A histidine on a helix of the target, 5-carboxymethyl-2-hydroxymuconate Delta-isomerase, marks the site for this antibody Fv, with a serine and a tryptophan from CDR-H3 resting against it. Every structure and outcome described here is a computed prediction, with no measured affinity behind it.

Target sequence: MPHCVIEYTRDIEKKIDISELLETAFDAVLTSGHFDRASIKARAIGFDIFKSGQSRDDYIHVKLRILSGRTADEKKFLSDHLIAAIGPHIGNTKSLTVEIIDMDRGSYGKLIAPD

Starting antibody: VH: QVQLVQSGAEVKKPGSSVKVSCKASGGSISNSVISWVRQAPGQGLEWMGWIIPGTRRKNYAQKFQGRVIITADESSNTAYMELNSLKSEDTAVYYCAKDPEEGDLKPGHSTWGIIAIWGQGTMVTVSS VL: DIVLTQTPLSLPVSLGDQASISCRSSQSLLQFNGDNYLHWYLQKPGQSPKLLIYKASNRFSGVPDRFSGSGSGTDFTLKISRVEAEDLGVYFCSQAQANLRYTFGAGTKLELK

Computed backbone of the complex, before any changes:
């Protein structure tokens, strides 16, 4: 059920291979031990219009959306795990933030195609 | 508690290949970083490569690129390292190793980039 | 690749001594989040390496408190406050970044005088 979304300022594409960054993030979500491989969804989106810092400081913000029920310590582990995996790849990017977001378990819907 | 048990010692001739197995018990390797590290007699540790079985992603040290093949079989919970075109300088103890369990670290600490659980090692001797 | 340089390569001690081992990295190991991704291992004769310290200063589960790690950036130190017989062996420092390309120091042999 985890949705890992990498949001980034577009100019980062000139110096970072976003596909490789996404692969690393997917691996980190898997190696956290909290989720089955088949349930992990990862994607990245670039923003052409942004403002940050002195005007256009580059940044990366990662949202990991998970079904509710994990403790604060477990969520802190997940954010630290993603920071550890992603942080060394951001070069001179000004900021990296990770947000763990509870999705309401009772209202979450899904449909999985038959094998 | 996860344990890694490796296959037994091997004696090989130059030019041949060796395949070392690493079977895990007490936990699945699917969500793990399984690394292979070797140690020549009296020498330090040398990283060879890793695999993440659940994503099938793998990476090799440049020195071994083209000679090493690292694989895993999730159904048997076993990782493998095959080294081809053996030379006398490949005589070493070969270790498989894995990242720690989350509970072995302080709360909120990531396991990424840490090796904690080691197999017993497999001596591979290459001699003519 | 990131080179780790250990000093000394051999450290003769008497039981009860304080011991200090240095590891220097060719590049900073200080990460964005303030952690230093430098780890310490002990390999006793005939055994596999065992993790002692992770992220420069954190003792791994089951490691006695006589072991401590310190340092940041490129310079790191492992200290043993009172050496016991079971502490003899070879100590390695190690690093890996997000791409998991591991390197190790050459080792420091802690041995009896």

HC and LC denote the antibody's heavy and light chains. Residues are numbered sequentially along each chain shown.

## Candidate 1

How does the starting design respond to HC R57N with LC F32L?

Predicted affinity falls sharply, and the antibody can no longer be placed reliably. HC R57 in CDR-H2 forms salt bridges with target E20 and D27, while LC F32 in CDR-L1 lies against target S95 and L96. Asparagine gives up charge and reach, and leucine gives up the aromatic ring, so either loss could be responsible. The starting design remains the current lead.

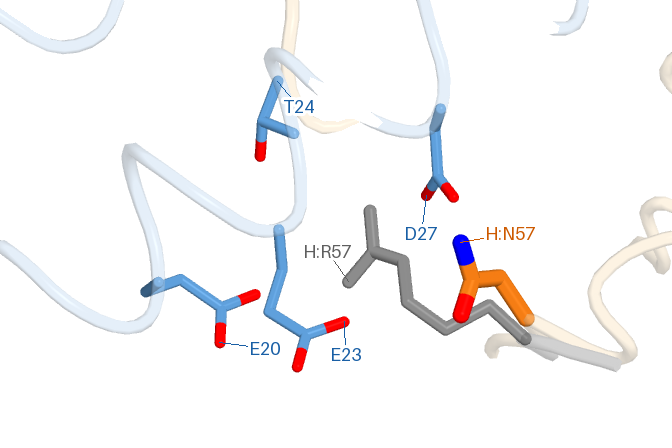
HC R57N is overlaid on the earlier pose near target E20, E23 and D27, with the old side chain gray, the new one orange and target residues blue. Throughout, dashed lines are the polar contacts of just the one model drawn; some don't hold up in repeat predictions, and the text doesn't count them.

## Candidate 2

What does adding a methyl group through HC G54A do?

The mutation is predicted to be strongly beneficial. This CDR-H2 position keeps its backbone hydrogen bond to target R37 and now also nestles against target L30 and R37, suggesting that the methyl fills a small gap.

Elsewhere, HC P107 meets target D73, and LC N99 reaches target E20 and H89. Some contacts disappear, including the hydrogen bond from HC T55 to target D27. This candidate becomes the current lead, and HC G54A is carried forward.

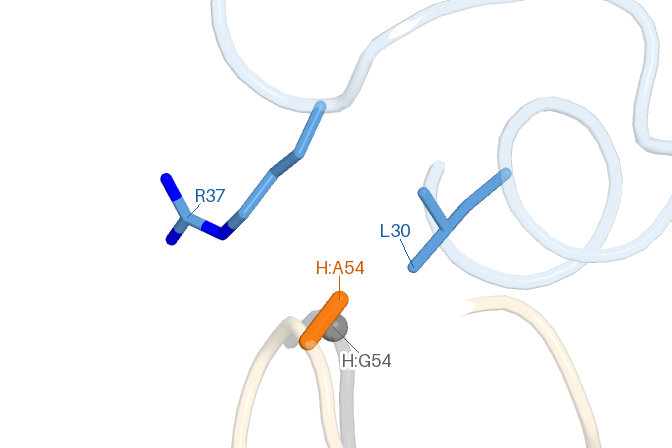
HC G54A is shown with target L30 and R37.

## Candidate 3

What follows from pairing HC E102Y with LC A98G?

Predicted affinity falls. In CDR-H3, HC E102 hydrogen-bonds to target H34 and touches target F77. Tyrosine keeps the latter contact and adds target E74, but loses the bond. In CDR-L3, LC position 98 only grazes the target either way, though neighbouring LC N99 loses its contacts with target E20 and H89. Lost polar interactions may explain the decline, but neither mutation is isolated. Both are dropped.

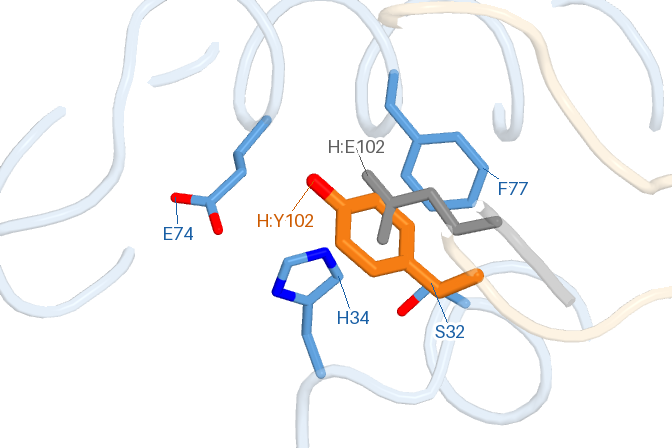
HC E102Y appears among target S32, H34, E74 and F77.

## Candidate 4

How does removing a hydroxyl with HC S110A affect the current lead?

The change is predicted to be deleterious, so serine stays. Alanine at this CDR-H3 position preserves the backbone hydrogen bond to target D80 and the packing against target D80 and H81, but loses the side-chain bond to that histidine. New backbone bonds from HC T111 and W112 to target H81 apparently do not compensate.

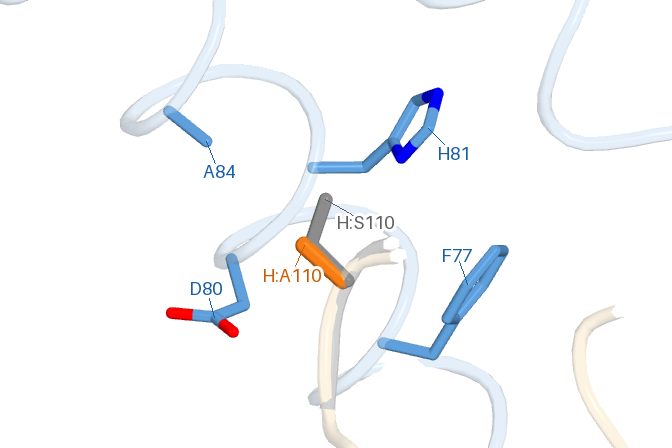
HC S110A is drawn with target F77, D80, H81 and A84.

## Candidate 5

What happens when LC Q31N accompanies LC A98G?

The pair is predicted to be neutral and is not adopted. LC position 31 in CDR-L1 shifts its faint contact from target G87 and P88 to target I83 and A84, while LC position 98 still brushes target P88 and H89. HC E102 gains packing against target H34, and LC N99 loses its bond to target E20. These changes may roughly cancel.

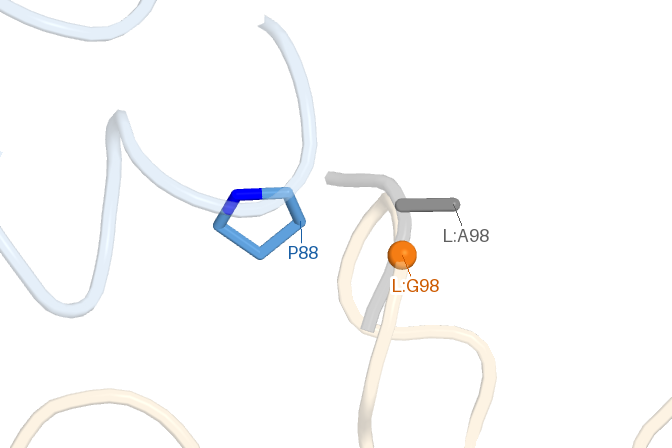
LC A98G is shown beside target P88.

## Candidate 6

Where do LC D35T and LC Y37F, both in CDR-L1, take the design?

Predicted affinity holds about steady, and the current lead is unchanged. Threonine removes a negative charge close to target D80 but makes no lasting contact of its own. Phenylalanine rests on target A84 just as tyrosine does, so that contact appears to need only the ring. Easing the charge repulsion brings no evident net gain in this pairing.

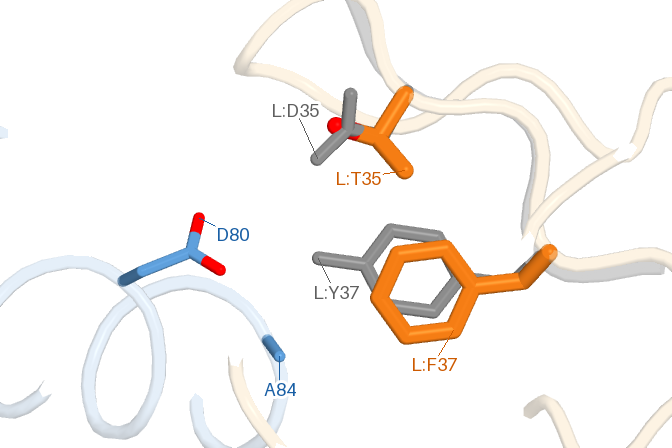
LC Y37F and LC D35T appear with target D80 and A84.

## Candidate 7

What is the effect of HC K106P in CDR-H3?

It is predicted to be deleterious and is set aside. Neither residue contacts the target consistently, so the cost is probably indirect. Proline restricts the backbone and may reshape the loop. In keeping with that idea, target D80 loses both its backbone hydrogen bond with HC S110 and its salt bridge with LC K55, although its unfavorable approach to LC D35 also disappears.

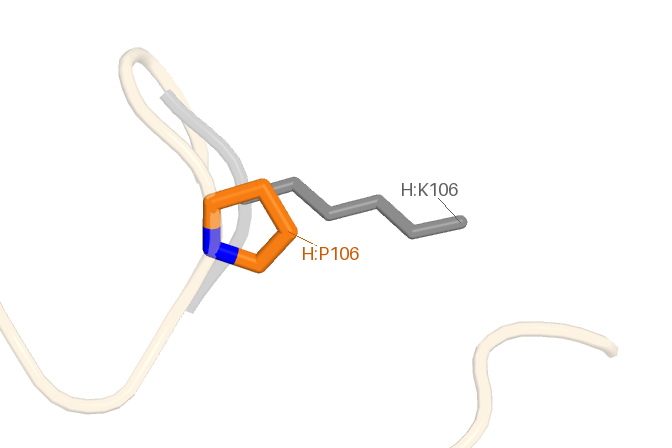
HC K106P is shown with no target residue close enough to draw.

## Candidate 8

How does the design fare with HC A54L?

Predicted affinity falls steeply, leaving no dependable model of the complex. Alanine fits against target L30 and R37 while its backbone bonds to the arginine, and branched leucine probably overfills that space. Glycine, alanine and leucine together suggest room for a methyl group but little more. Alanine stays.

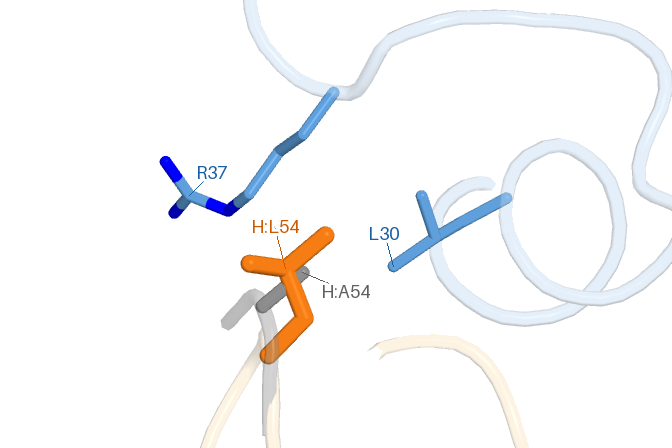
HC A54L is drawn beside target L30 and R37.

## Candidate 9

What comes of LC N33P in CDR-L1?

This mutation is predicted to be deleterious. The asparagine hydrogen-bonds to target D80 and leans on target I83. Proline has no hydrogen-bond donor and only skims the isoleucine, which plausibly explains the decline. LC N99 also loses its bond to target E20, while LC Q31 settles against target P88. The current lead keeps its asparagine.

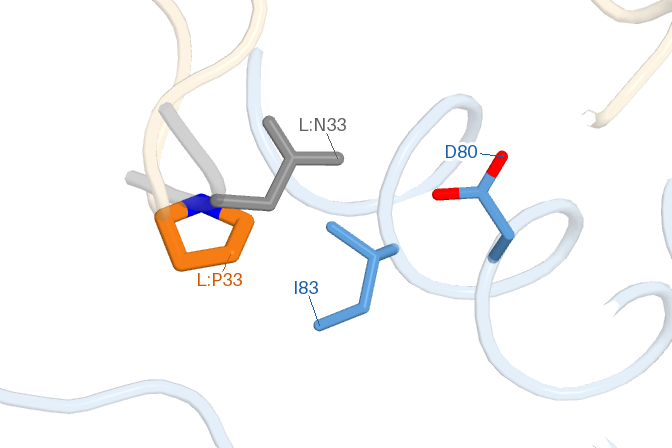
LC N33P appears with target D80 and I83.

## Candidate 10

How do HC S110G and LC K55H act together?

The combination is predicted to be strongly deleterious, with no trustworthy binding arrangement. HC S110 hydrogen-bonds to target D80 and H81, and LC K55 in CDR-L2 forms a salt bridge with the same aspartate. Glycine removes the hydroxyl and loosens the backbone, while histidine is shorter than lysine and mostly uncharged. Both could weaken this polar cluster, and neither is kept.

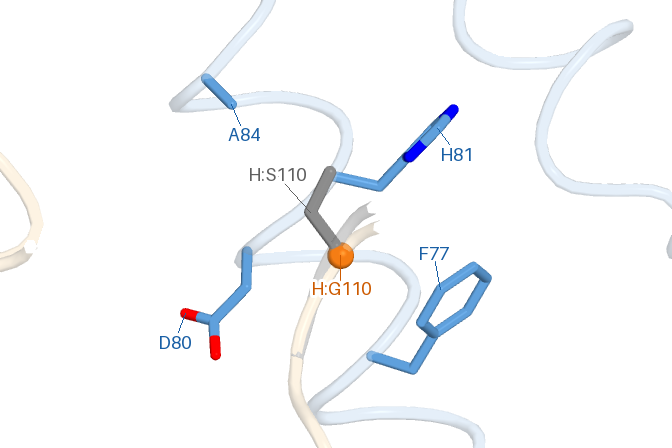
HC S110G is shown with target F77, D80, H81 and A84.

## Candidate 11

What does HC T55Y do in CDR-H2?

Predicted affinity falls by a wide margin, and the antibody's placement becomes uncertain. In the current lead, the compact threonine sits against target F26. A tyrosine ring may be too bulky for a loop this close to the target, much as leucine seems to be next door. Threonine is retained.

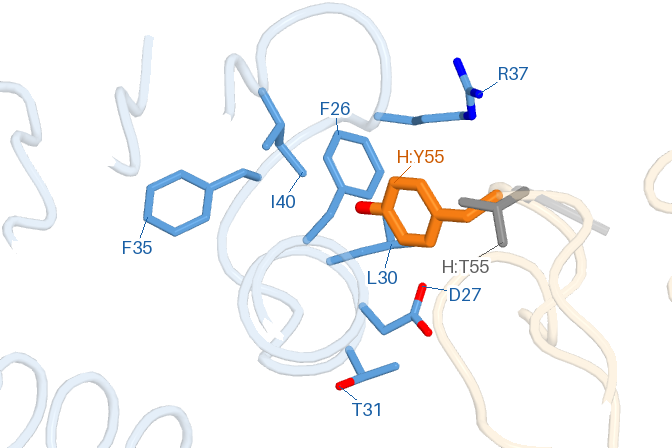
HC T55Y is laid onto the earlier pose among target F26, D27, L30, T31, F35, R37 and I40.

## Candidate 12

What results from HC R57V with HC W112Y?

The pair is predicted to be highly deleterious, and no convincing complex emerges. In the current lead, HC R57 forms salt bridges with target E20, E23 and D27. HC W112 in CDR-H3 spans target T24, D27 and A28 on one helix and target H81, A84 and A85 on another. Valine cannot pair with the acids and tyrosine covers less surface, so either could contribute. Both are discarded.

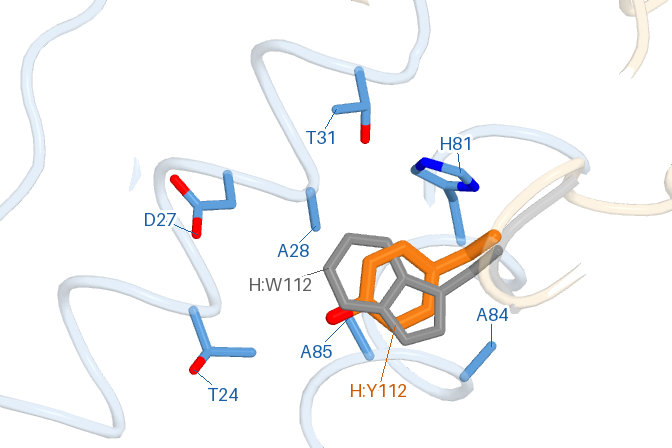
HC W112Y is overlaid on the earlier pose with target T24, D27, A28, T31, H81, A84 and A85.

## Candidate 13

And what about HC R57K with HC W112M?

Predicted affinity again falls sharply, with no reliable placement, and the current lead stands. Lysine keeps the positive charge but lacks arginine's broad hydrogen-bonding group. Methionine stays hydrophobic but lacks tryptophan's flat ring system. Preserving charge and hydrophobicity thus seems insufficient, though the cost cannot be assigned to one position.

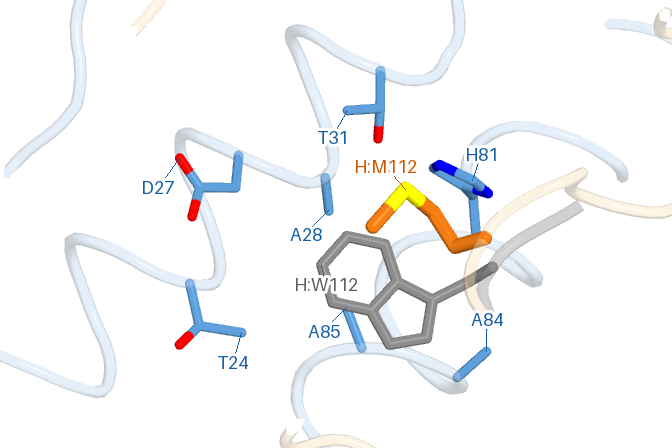
HC W112M is superimposed on the earlier pose near target T24, D27, A28, T31, H81, A84 and A85.

## Candidate 14

How does HC P100A with LC Q31N compare with the current lead?

Predicted affinity rises, and the new current lead carries both mutations. HC position 100 in CDR-H3 has no persistent target contact before or after. LC N31 lightly touches target I83 and A84 in addition to target G87 and P88. Meanwhile, HC I52, A54 and T55 lose packing against target T31, L30 and F26, respectively.

These contacts do not explain the gain. Removing proline might let the loop relax, but neither mutation is tested alone, and the earlier neutral result for LC Q31N involves a different partner.

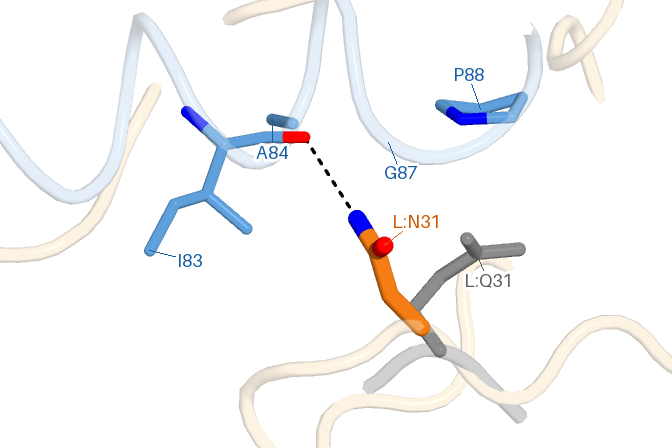
LC Q31N is drawn with target I83, A84, G87 and P88.

## Candidate 15

What does introducing a charge through HC S110D do?

It is predicted to be strongly deleterious and is not kept. Aspartate lies against target D80, H81 and A84 but loses serine's hydrogen bonds, and its charge probably repels target D80. Farther away, the salt bridges from HC R57 to target E20 and from framework HC E74 to target R37 vanish, as does the packing of HC A54 against that arginine.

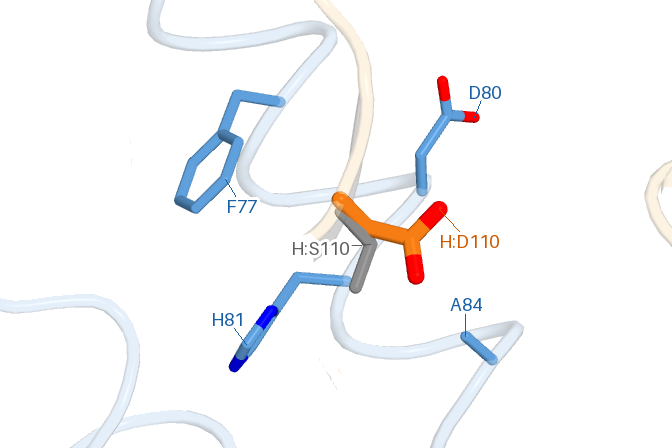
HC S110D appears among target F77, D80, H81 and A84.

## The resulting design

Candidate 14 is the best overall, carrying HC G54A, HC P100A and LC Q31N. Its predicted affinity is far above that of the starting design, and its interface is modelled with moderate confidence.

Final sequence: VH: QVQLVQSGAEVKKPGSSVKVSCKASGGSISNSVISWVRQAPGQGLEWMGWIIPATRRKNYAQKFQGRVIITADESSNTAYMELNSLKSEDTAVYYCAKDAEEGDLKPGHSTWGIIAIWGQGTMVTVSS VL: DIVLTQTPLSLPVSLGDQASISCRSSQSLLNFNGDNYLHWYLQKPGQSPKLLIYKASNRFSGVPDRFSGSGSGTDFTLKISRVEAEDLGVYFCSQAQANLRYTFGAGTKLELK

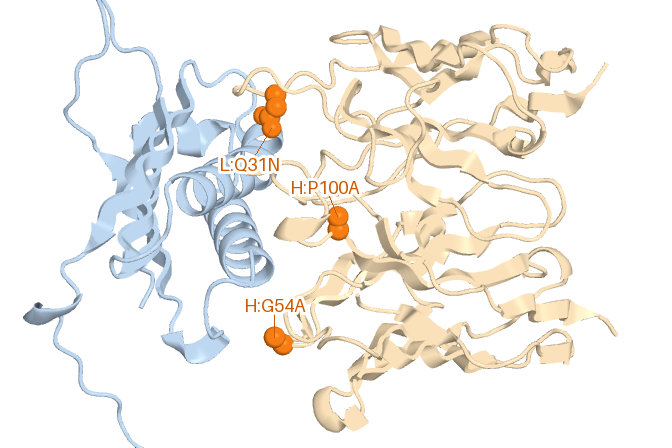
The whole complex shows the target in pale blue and the antibody in pale orange, with side chains that differ from the start as orange spheres.

## What this target wants

Around target D80 and H81, the predictions favor well-placed polar partners: a small hydroxyl at HC S110, an amide at LC N33 and probably a positive charge at LC K55. Beside target R37, they favor alanine at HC position 54, with acidic HC E74 supplying a salt bridge in the model.

They also favor keeping HC R57 against the acidic patch of target E20, E23 and D27, and the broad ring of HC W112 across the helices, although the evidence for both comes from paired mutations. The lightly touching LC positions 31 and 98 appear more tolerant.

The predictions argue against bulky side chains at HC positions 54 and 55, proline at HC position 106 or LC position 33, and replacing the serine at HC position 110, particularly with an acid.